Client: The target is a HigB family toxin from a Hymenobacter type II toxin-antitoxin system: MVVLAKAAVKEAAIRYPSCAKALNEWYDVTRAANWKDFLAVKQTYRNTDYVAPDRLVFDVCGNRLRVITLVHFSTRTLYILFIGTHADYDKLDVSAL

The starting binder is an antibody Fv: VH: EVKLVESEGGLVQPGSSMKFSCTASGFTFSDSNMAWVRQVPGKGLEWVANIYGIDGYADYLDSLKSRFIISRDNAKNILYLQMSSLKSEDTATYYCARRQPFRGFDYWGQGTTLTVSS VL: DIVMTQSQKFMSTSVGDRVSVTCKASQNIYTELAWYQQKPGQSPKALIYSASRRFSGVPDRFTGSGSGTDFTLTINNVQSEDLAYFCQQYQRLPYTFGGGTKLEIK

A model of the two together, with the target as the first chain:
Amino acid sequence: MVVLAKAAVKEAAIRYPSCAKALNEWYDVTRAANWKDFLAVKQTYRNTDYVAPDRLVFDVCGNRLRVITLVHFSTRTLYILFIGTHADYDKLDVSAL
Amino acid sequence: EVKLVESEGGLVQPGSSMKFSCTASGFTFSDSNMAWVRQVPGKGLEWVANIYGIDGYADYLDSLKSRFIISRDNAKNILYLQMSSLKSEDTATYYCARRQPFRGFDYWGQGTTLTVSS
Amino acid sequence: DIVMTQSQKFMSTSVGDRVSVTCKASQNIYTELAWYQQKPGQSPKALIYSASRRFSGVPDRFTGSGSGTDFTLTINNVQSEDLAYFCQQYQRLPYTFGGGTKLEIK
């Protein structure tokens, strides 16, 4: 998948240094993946959830962090909208990101 | 207002099949994650299956996966549960529910009772 | 599977009391916990998500607390309609429920 942007992953790795390895691994696995649909995402990351419209919510770093993306399956592209803790996630309206 | 209405329940014999429907209104059904949850008499609530608002992908309780099929008709705003090879252990009240992503089940139907008895 | 335990099956209380219902997860679920209320002959009603956040329209006499494995639903000013409470984890599949706590109101 095309993952935009790596800068968000780098900033999150600085903010959450104990999760830096897991965040970089998520980025590398996702960039190497070719997800054509939600089934393919679930086969890679089984706990991934969906929020209408077109948003995916990933659990990263032993479920300590959430990564929220827009997904365009037709272009194999993800846009990173949010990286943060469960407490920060609970304050969001994910559909409005 | 959000409204979920399950089809009529029934009494069936072991080995039978049954299909429940749930008619949804008051929200955009085609975009919503939906689920079935059952309540076994004298026991608790048990999650059965969910279906995502994208691709119609479904997750199942592993013990039910071979016998139960969740599906949806987005044109009619109907959620389905097809149950086959029914056992006495499947006797329960079945609830249609809307699943909020990472927030649980925010709306529940009135429930429909299946009794599996010899 | 994550086992959700509500050790108190029944609790006696009176109208106007403050009651605490407990729920324990068999492993860390962070704050991925919901609470439901069920009255006799009715379907469950959503109260709390994310351990402590109220669903829309839920009175503020219901408060949730806890994280990790130990969670509490506090009900202030208990009313005659407050009958059974279930916790539920949604941290991972399969989603699992506690056995429930029934309030007996005098």
């Amino acid at each position: 998948m095309v993952v935009l942007a790596k800068a968000a992953v780098k900033e999150a790795a600085i903010r959450y240094p104990s999760c830096a390895k897991a965040l970089n691994e998520w980025y590398d696995v996702t960039r190497a993946a070719n997800w054509k649909d939600f089934l393919a995402v679930k086969q890679t990351y089984r706990n991934t959830d969906y929020v209408a419209p077109d948003r995916l919510v990933f659990d990263v770093c032993g479920n300590r962090l959430r990564v929220i993306t827009l997904v365009h399956f037709s272009t194999r592209t993800l846009y990173i909208l949010f990286i943060g803790t469960h407490a920060d996630y609970d304050k969001l309206d994910v559909s409005a990101l | 207002e959000v409204k979920l209405v399950e089809s009529e329940g029934g009494l069936v014999q072991p080995g039978s099949s049954m299909k429940f429907s749930c008619t949804a209104s008051g929200f955009t059904f085609s975009d919503s994650n939906m689920a079935w949850v059952r309540q076994v008499p004298g026991k608790g609530l048990e999650w059965v299956a969910n279906i995502y608002g994208i691709d119609g992908y479904a997750d199942y309780l592993d013990s039910l996966k071979s016998r139960f099929i969740i599906s949806r008709d987005n044109a009619k705003n109907i959620l389905y549960l097809q149950m086959s090879s029914l056992k006495s252990e499947d006797t329960a009240t079945y609830y249609c529910a809307r699943r909020q992503p990472f927030r649980g089940f925010d709306y529940w139907g009135q429930g429909t009772t299946l009794t599996v008895s010899s | 599977d994550i086992v959700m335990t509500q050790s108190q099956k029944f609790m006696s209380t009176s109208v106007g009391d403050r009651v605490s219902v407990t729920c324990k997860a068999s492993q860390n679920i962070y704050t991925e916990l919901a609470w439901y209320q069920q009255k006799p002959g009715q379907s469950p009603k959503a109260l709390i998500y994310s351990a402590s956040r109220r669903f829309s329209g839920v009175p503020d006499r219901f408060t949730g607390s806890g994280s990790g494995t130990d969670f509490t639903l506090t009900i202030n000013n208990v009313q005659s309609e407050d009958l059974a409470y279930f916790c539920q984890q949604y941290q991972r599949l399969p989603y699992t429920f506690g056995g429930g706590t029934k309030l007996e109101i005098k």

How does it sit?

Consultant: Every structure and binding effect here is computed, not measured. H: and L: mark the binder's heavy and light chains, each numbered sequentially; target residues have no prefix. CDR-H2 lies against F38, L39 and K42 on a target helix. CDR-H3 covers strand residues D49, V57 and R66 and reaches Y89, while the light chain meets N63, H86 and D90.

Client: What do H:Y52E and H:Y57F do?

Consultant: Both CDR-H2 tyrosines touch F38 and K42, and H:Y52 also hydrogen-bonds to K42 and meets D49. Predicted binding is far weaker, with no reliable placement of the antibody. Losing the ring at H:52 and putting an acid near D49 is a plausible cause.

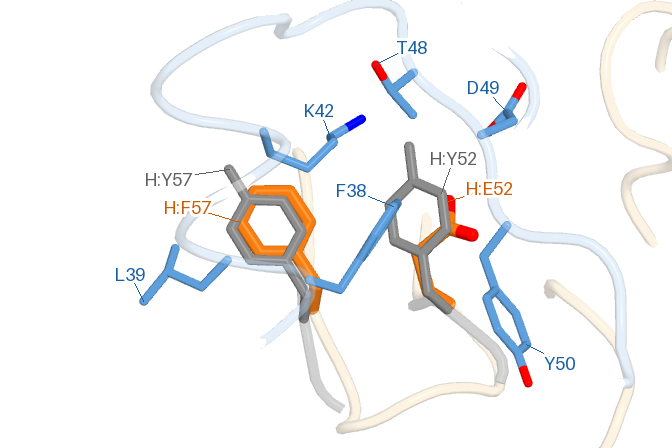
H:Y52E and H:Y57F, with old side chains gray, new ones orange, and target residues including F38, K42 and D49 blue. Each close-up shows one of several predicted models, with close polar atoms joined by dashes; the discussion ignores those that don't recur across predictions.

Client: What about H:Y52F with L:Y30V?

Consultant: H:Y52 bonds to K42; L:Y30, in CDR-L1, bonds to the G62 backbone and touches N63, R64 and H86. Computed binding is about level, so the baseline stays. H:F52 keeps the ring contacts, and L:V30 touches only H86. Both lost hydrogen bonds appear dispensable.

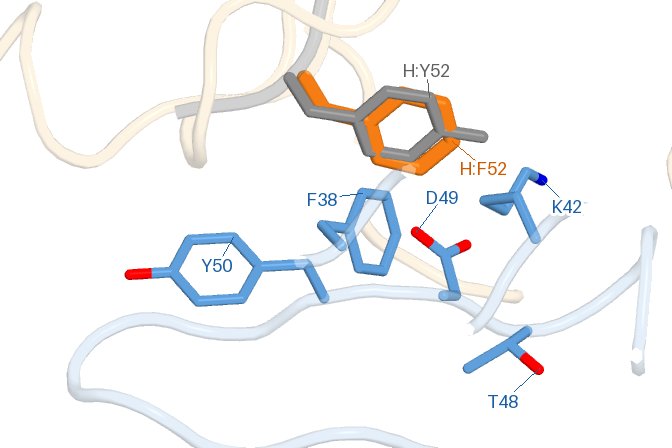
H:Y52F beside target F38, K42 and D49.

Client: And H:D31F with H:F102L?

Consultant: H:D31, in CDR-H1, touches A52, while H:F102, in CDR-H3, sits among D49, V57, R66 and Y89. Computed binding goes down. H:F31 finds no new partner, and H:L102 gains a backbone hydrogen bond to D49 but loses R66. Leucine may fill this site less well.

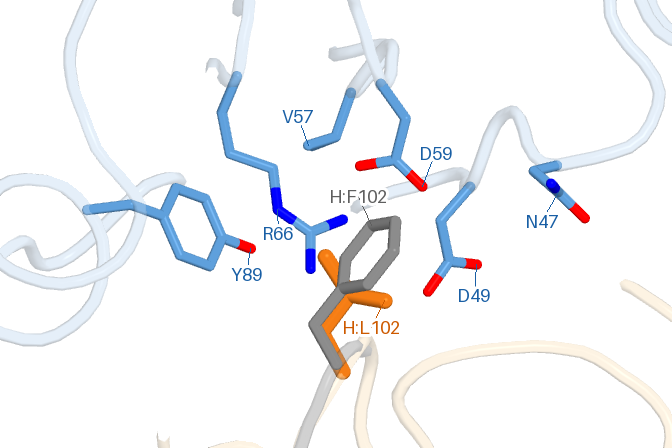
H:F102L among target D49, V57, R66 and Y89.

Client: How do H:P101A and L:Y30F fare?

Consultant: H:P101, in CDR-H3, rests on V51, and L:Y30 bonds to G62. Predicted binding is stronger, and this becomes the baseline. H:A101 meets D49 and bonds through its backbone to Y89, while H:R103 gains a bond to the Y89 backbone. L:F30 loses the G62 bond but keeps its other contacts. Removing proline may let the loop settle closer, though either substitution could be responsible.

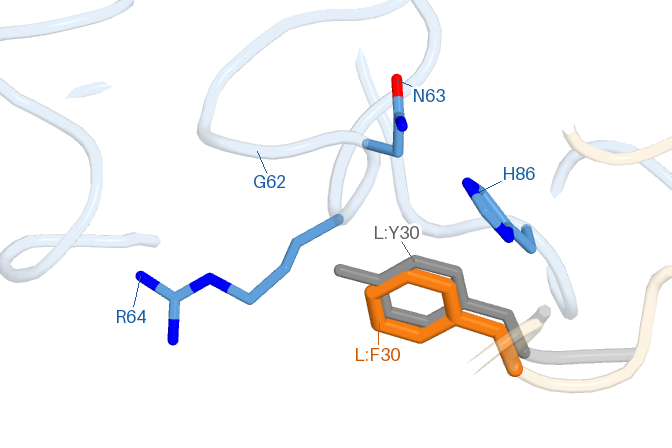
L:Y30F near target G62, N63, R64 and H86.

Client: What happens with H:Y52I and H:G53W?

Consultant: H:Y52 holds F38, K42 and D49, and its neighbor H:G53 just grazes Y50. Computed binding goes down sharply. The tryptophan reaches Y50, A52 and P53, but H:I52 gives up K42 and D49, and H:I54 and H:D55 lose F38. The added bulk may lever CDR-H2 off the helix.

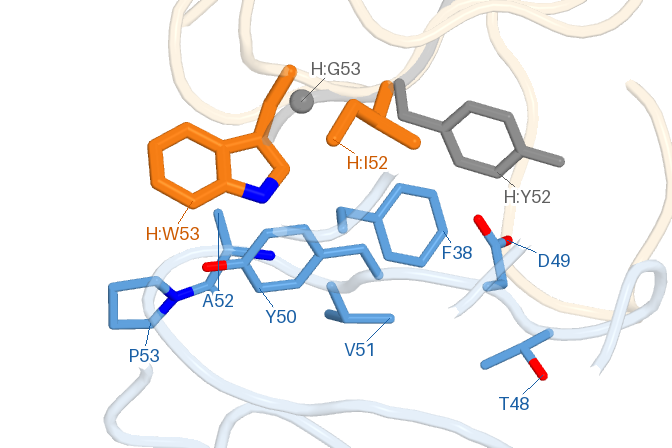
H:Y52I and H:G53W with target F38, Y50, A52 and P53.

Client: And H:Q100L with L:L93Q?

Consultant: H:Q100, in CDR-H3, has no lasting target contact, and L:L93, in CDR-L3, only brushes K42 and N47. Computed binding goes up, and both join the baseline. H:L100 still has no steady partner, and L:Q93 skims R46. Elsewhere, L:R53 replaces H:R103 in bonding to the D90 backbone, and L:E32 loses a bond to H86. These contacts do not explain the gain.

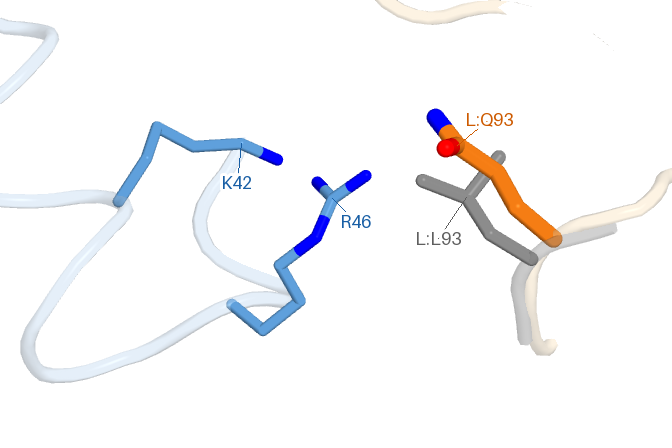
L:L93Q near target K42 and R46.

Client: What of H:Y52K with H:G53S?

Consultant: These replace the ring against F38 and K42 and the glycine beside Y50. Predicted binding is much weaker, and no dependable pose emerges. Lysine lacks the flat ring and may repel K42.

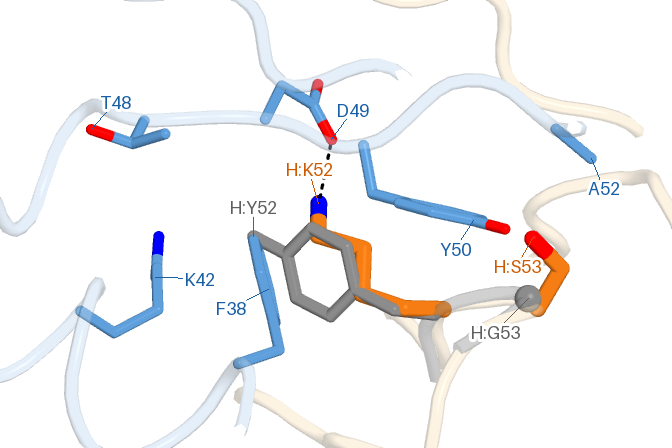
H:Y52K and H:G53S beside target F38, K42 and Y50.

Client: And H:D31M with H:Y52R?

Consultant: H:D31 touches A52, and H:Y52 spans F38, K42 and D49. Computed binding goes down steeply, leaving the pose uncertain. Arginine, like lysine, probably suits the neighborhood of K42 poorly, although methionine's part is unknown.

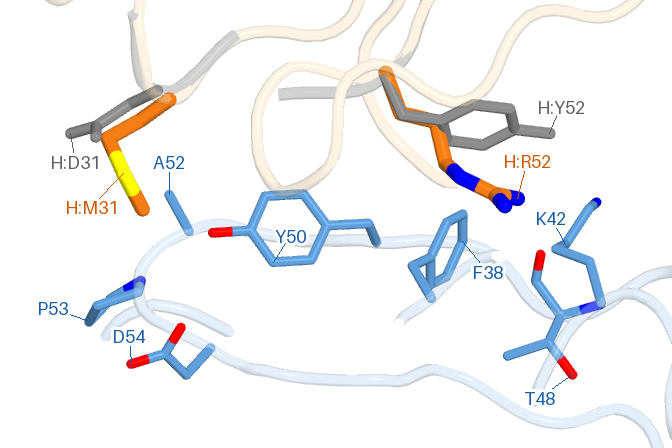
H:Y52R and H:D31M laid onto the earlier design's pose, with target F38, K42 and A52.

Client: What do H:F102M and L:E32D do?

Consultant: H:F102 contacts D49, V57, D59, R66 and Y89. L:E32, in CDR-L1, forms a salt bridge with R66, bonds to N63 and touches H86. Predicted binding is essentially unchanged, and neither is kept. Methionine retains R66 and Y89 and bonds to D49 through its backbone; aspartate keeps the salt bridge and bonds to H86. Each seems to preserve the main job of its position.

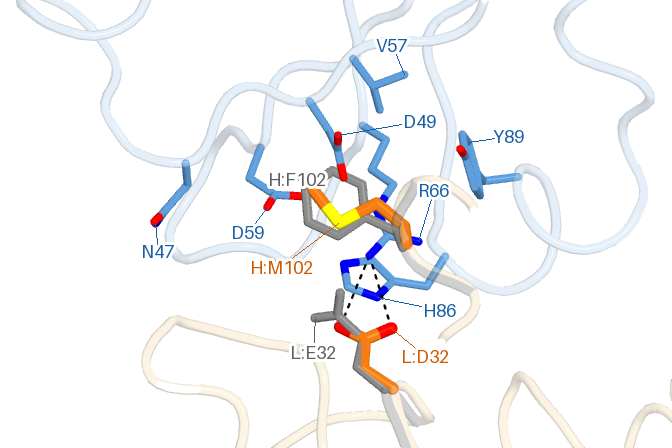
H:F102M and L:E32D around target D49, R66, H86 and Y89.

Client: How about H:I54T with H:R99I?

Consultant: H:I54, in CDR-H2, nestles against F38 and Y50, and H:R99, in CDR-H3, forms a salt bridge with D49. The pair makes predicted binding far weaker, with no trustworthy pose. Reduced hydrophobic contact, the loss of a charge partner for D49, or both could account for it.

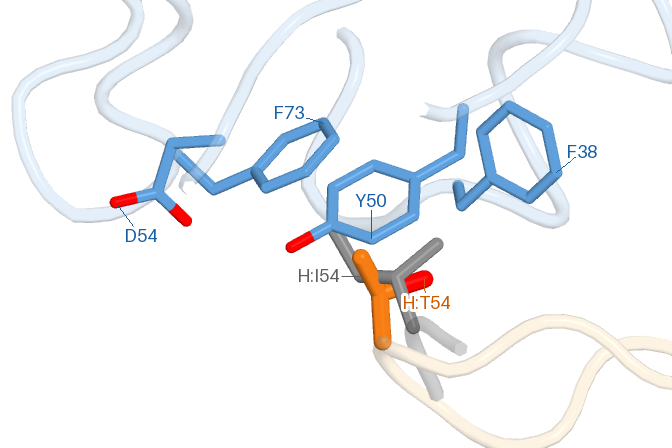
H:I54T beside target F38, Y50 and F73.

Client: And H:I54L with L:F30Y?

Consultant: H:I54 lies on F38 and Y50, and L:F30 on N63, R64 and H86. Computed binding goes down. Both replacements keep those partners, and leucine adds F73. Elsewhere, L:T31 gains a bond to D90 and H:F102 loses D59. The contacts offer no clear reason.

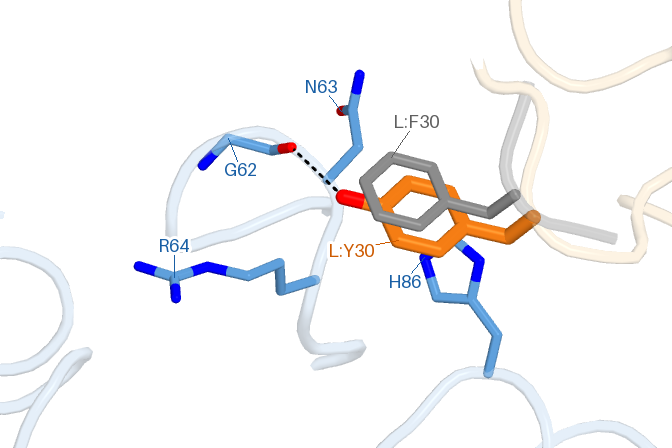
L:F30Y with target N63, R64 and H86.

Client: What follows from H:D55S and H:D59G?

Consultant: In CDR-H2, H:D55 bonds to the F38 backbone despite lying near the like-charged D37, and H:D59 forms salt bridges with K42 and R46. Predicted binding is much weaker, and the antibody has no convincing placement. Glycine cannot pair with those basic residues, and serine may be a poorer partner for the start of the helix.

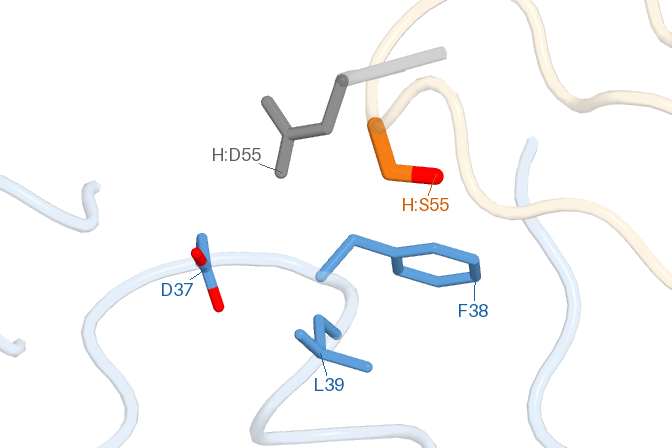
H:D55S laid onto the earlier design's pose, with target D37, F38 and L39.

Client: What about H:N33D with H:F102V?

Consultant: H:N33, in CDR-H1, bonds to the Y50 backbone, and H:F102 fills the site around V57, R66 and Y89. Computed binding goes down a long way. The pose changes, with H:D33 bonding to H86 and valine touching only D49 and Y89. An acid may be unwelcome near D49, and valine is probably too short.

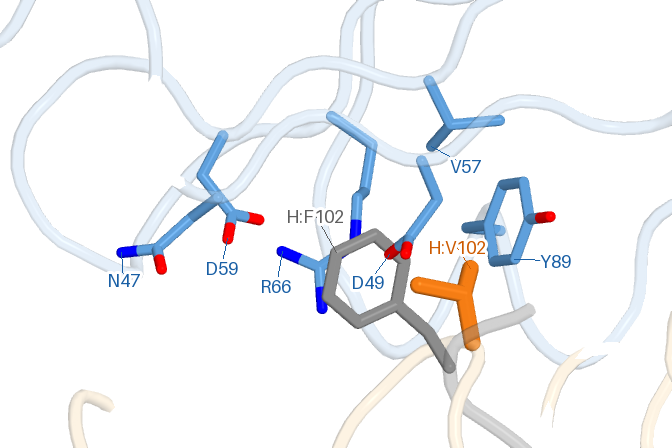
H:F102V among target D49, V57, R66 and Y89.

Client: And H:R103N with L:F30Y?

Consultant: H:R103 bonds to the backbones of Y89 and L92, while L:F30 touches N63, R64 and H86. Here predicted binding is far weaker. Asparagine makes no lasting contact, H:A101 loses its Y89 bond, and L:Y30 trades R64 for a G62 bond. Arginine's reach likely helps anchor CDR-H3, though the tyrosine may also cost something.

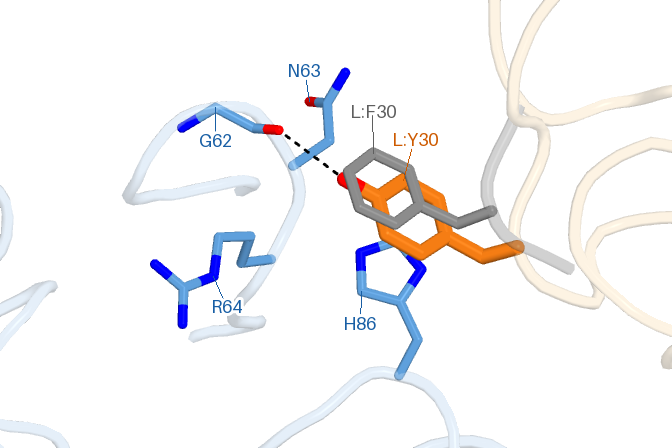
L:F30Y near target G62, N63, R64 and H86.

Client: How do H:G53A and L:F30T fare?

Consultant: H:G53 scarcely reaches Y50, and L:F30 lies across N63, R64 and H86. Predicted binding is stronger, so both enter the baseline. Alanine rests against Y50, and threonine hydrogen-bonds to H86. A methyl group may fill a gap too small for tryptophan, and a short polar side chain may suit the histidine, but their shares cannot be separated.

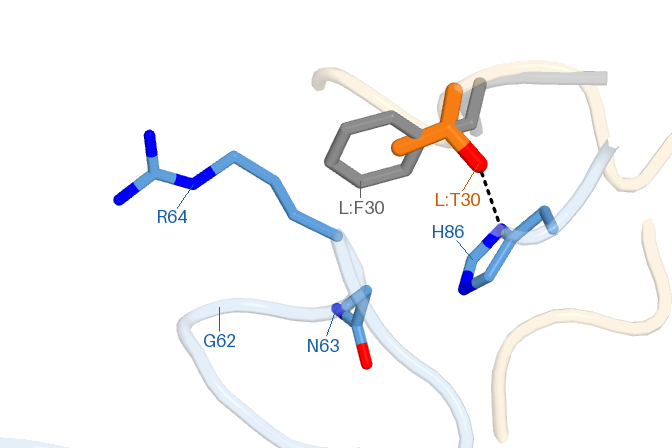
L:F30T beside target N63, R64 and H86.

Client: What do H:D31L and H:D55V do?

Consultant: H:D31 touches A52, and H:D55 bonds to the F38 backbone. Computed binding goes down. Leucine keeps A52, and valine meets F38 and Y50 without the bond, while H:A53 loses Y50 and H:I54 loses F38. Valine seems to displace its neighbors while removing a polar anchor.

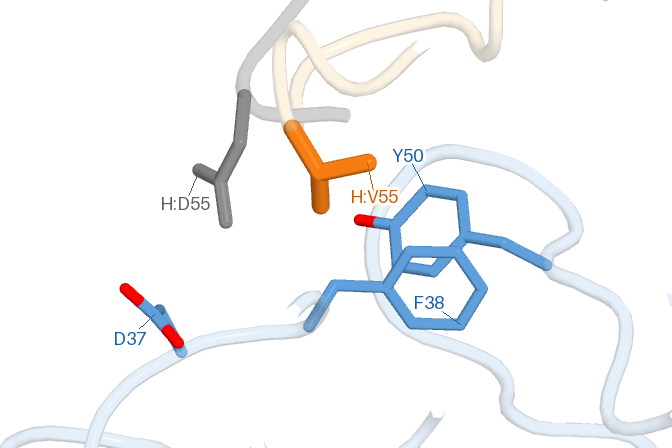
H:D55V near target D37, F38 and Y50.

Client: And L:T30Y with L:Q93L?

Consultant: L:T30 bonds to H86, and L:Q93 brushes R46. With these starting residues restored, predicted binding is weaker. Tyrosine contacts G62 and N63 but loses the H86 bond, and leucine has no steady partner. Every return to L:Y30 accompanies a decline, which suggests a poor fit, though it is never changed alone.

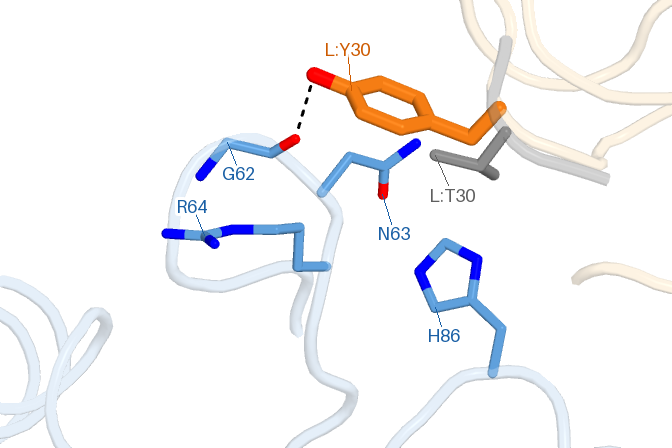
L:T30Y with target G62, N63 and H86.

Client: Which design comes out best overall?

Consultant: The baseline carrying H:G53A, H:Q100L, H:P101A, L:Y30T and L:L93Q: VH: EVKLVESEGGLVQPGSSMKFSCTASGFTFSDSNMAWVRQVPGKGLEWVANIYAIDGYADYLDSLKSRFIISRDNAKNILYLQMSSLKSEDTATYYCARRLAFRGFDYWGQGTTLTVSS VL: DIVMTQSQKFMSTSVGDRVSVTCKASQNITTELAWYQQKPGQSPKALIYSASRRFSGVPDRFTGSGSGTDFTLTINNVQSEDLAYFCQQYQRQPYTFGGGTKLEIK

Its predicted binding is far stronger than the starting design's, and its interface is modelled with confidence.

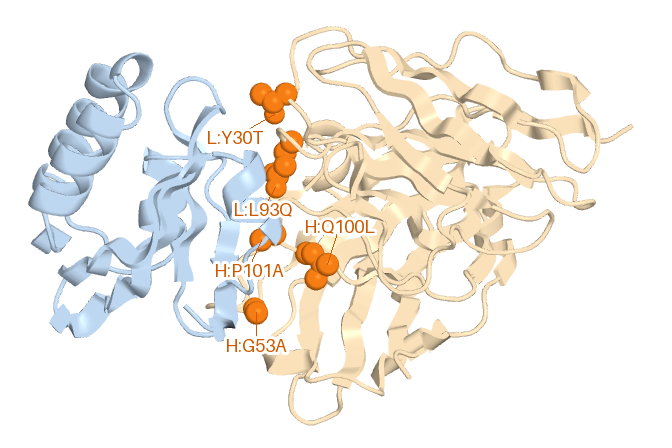
The whole final complex, target pale blue and binder pale orange, with side chains that differ from the start as orange spheres.

Client: What does this target want from a binder?

Consultant: The substitutions all come in pairs, so single-position preferences are inferences. Around F38, K42 and Y50, the predictions favor an aromatic ring at H:52, tyrosine or phenylalanine, with a small alanine at H:53 and hydrophobic contact from H:I54 and H:Y57. They also favor keeping H:N33 and H:D55 for hydrogen bonds to the target backbone, and the acid at H:59 for K42 and R46.

In CDR-H3, they favor H:R99 opposite D49, alanine at H:101, phenylalanine or possibly methionine at H:102, and the long H:R103 reaching Y89 and L92. The light chain does best with threonine at L:30 beside H86 and an acid at L:32 facing R66. H:L100 and L:Q93 help as a pair, for unclear reasons.

The predictions argue against charged or aliphatic residues at H:52, great bulk at H:53, leucine or valine at H:102, tyrosine at L:30, and giving up the salt bridges or the heavy chain's backbone anchors.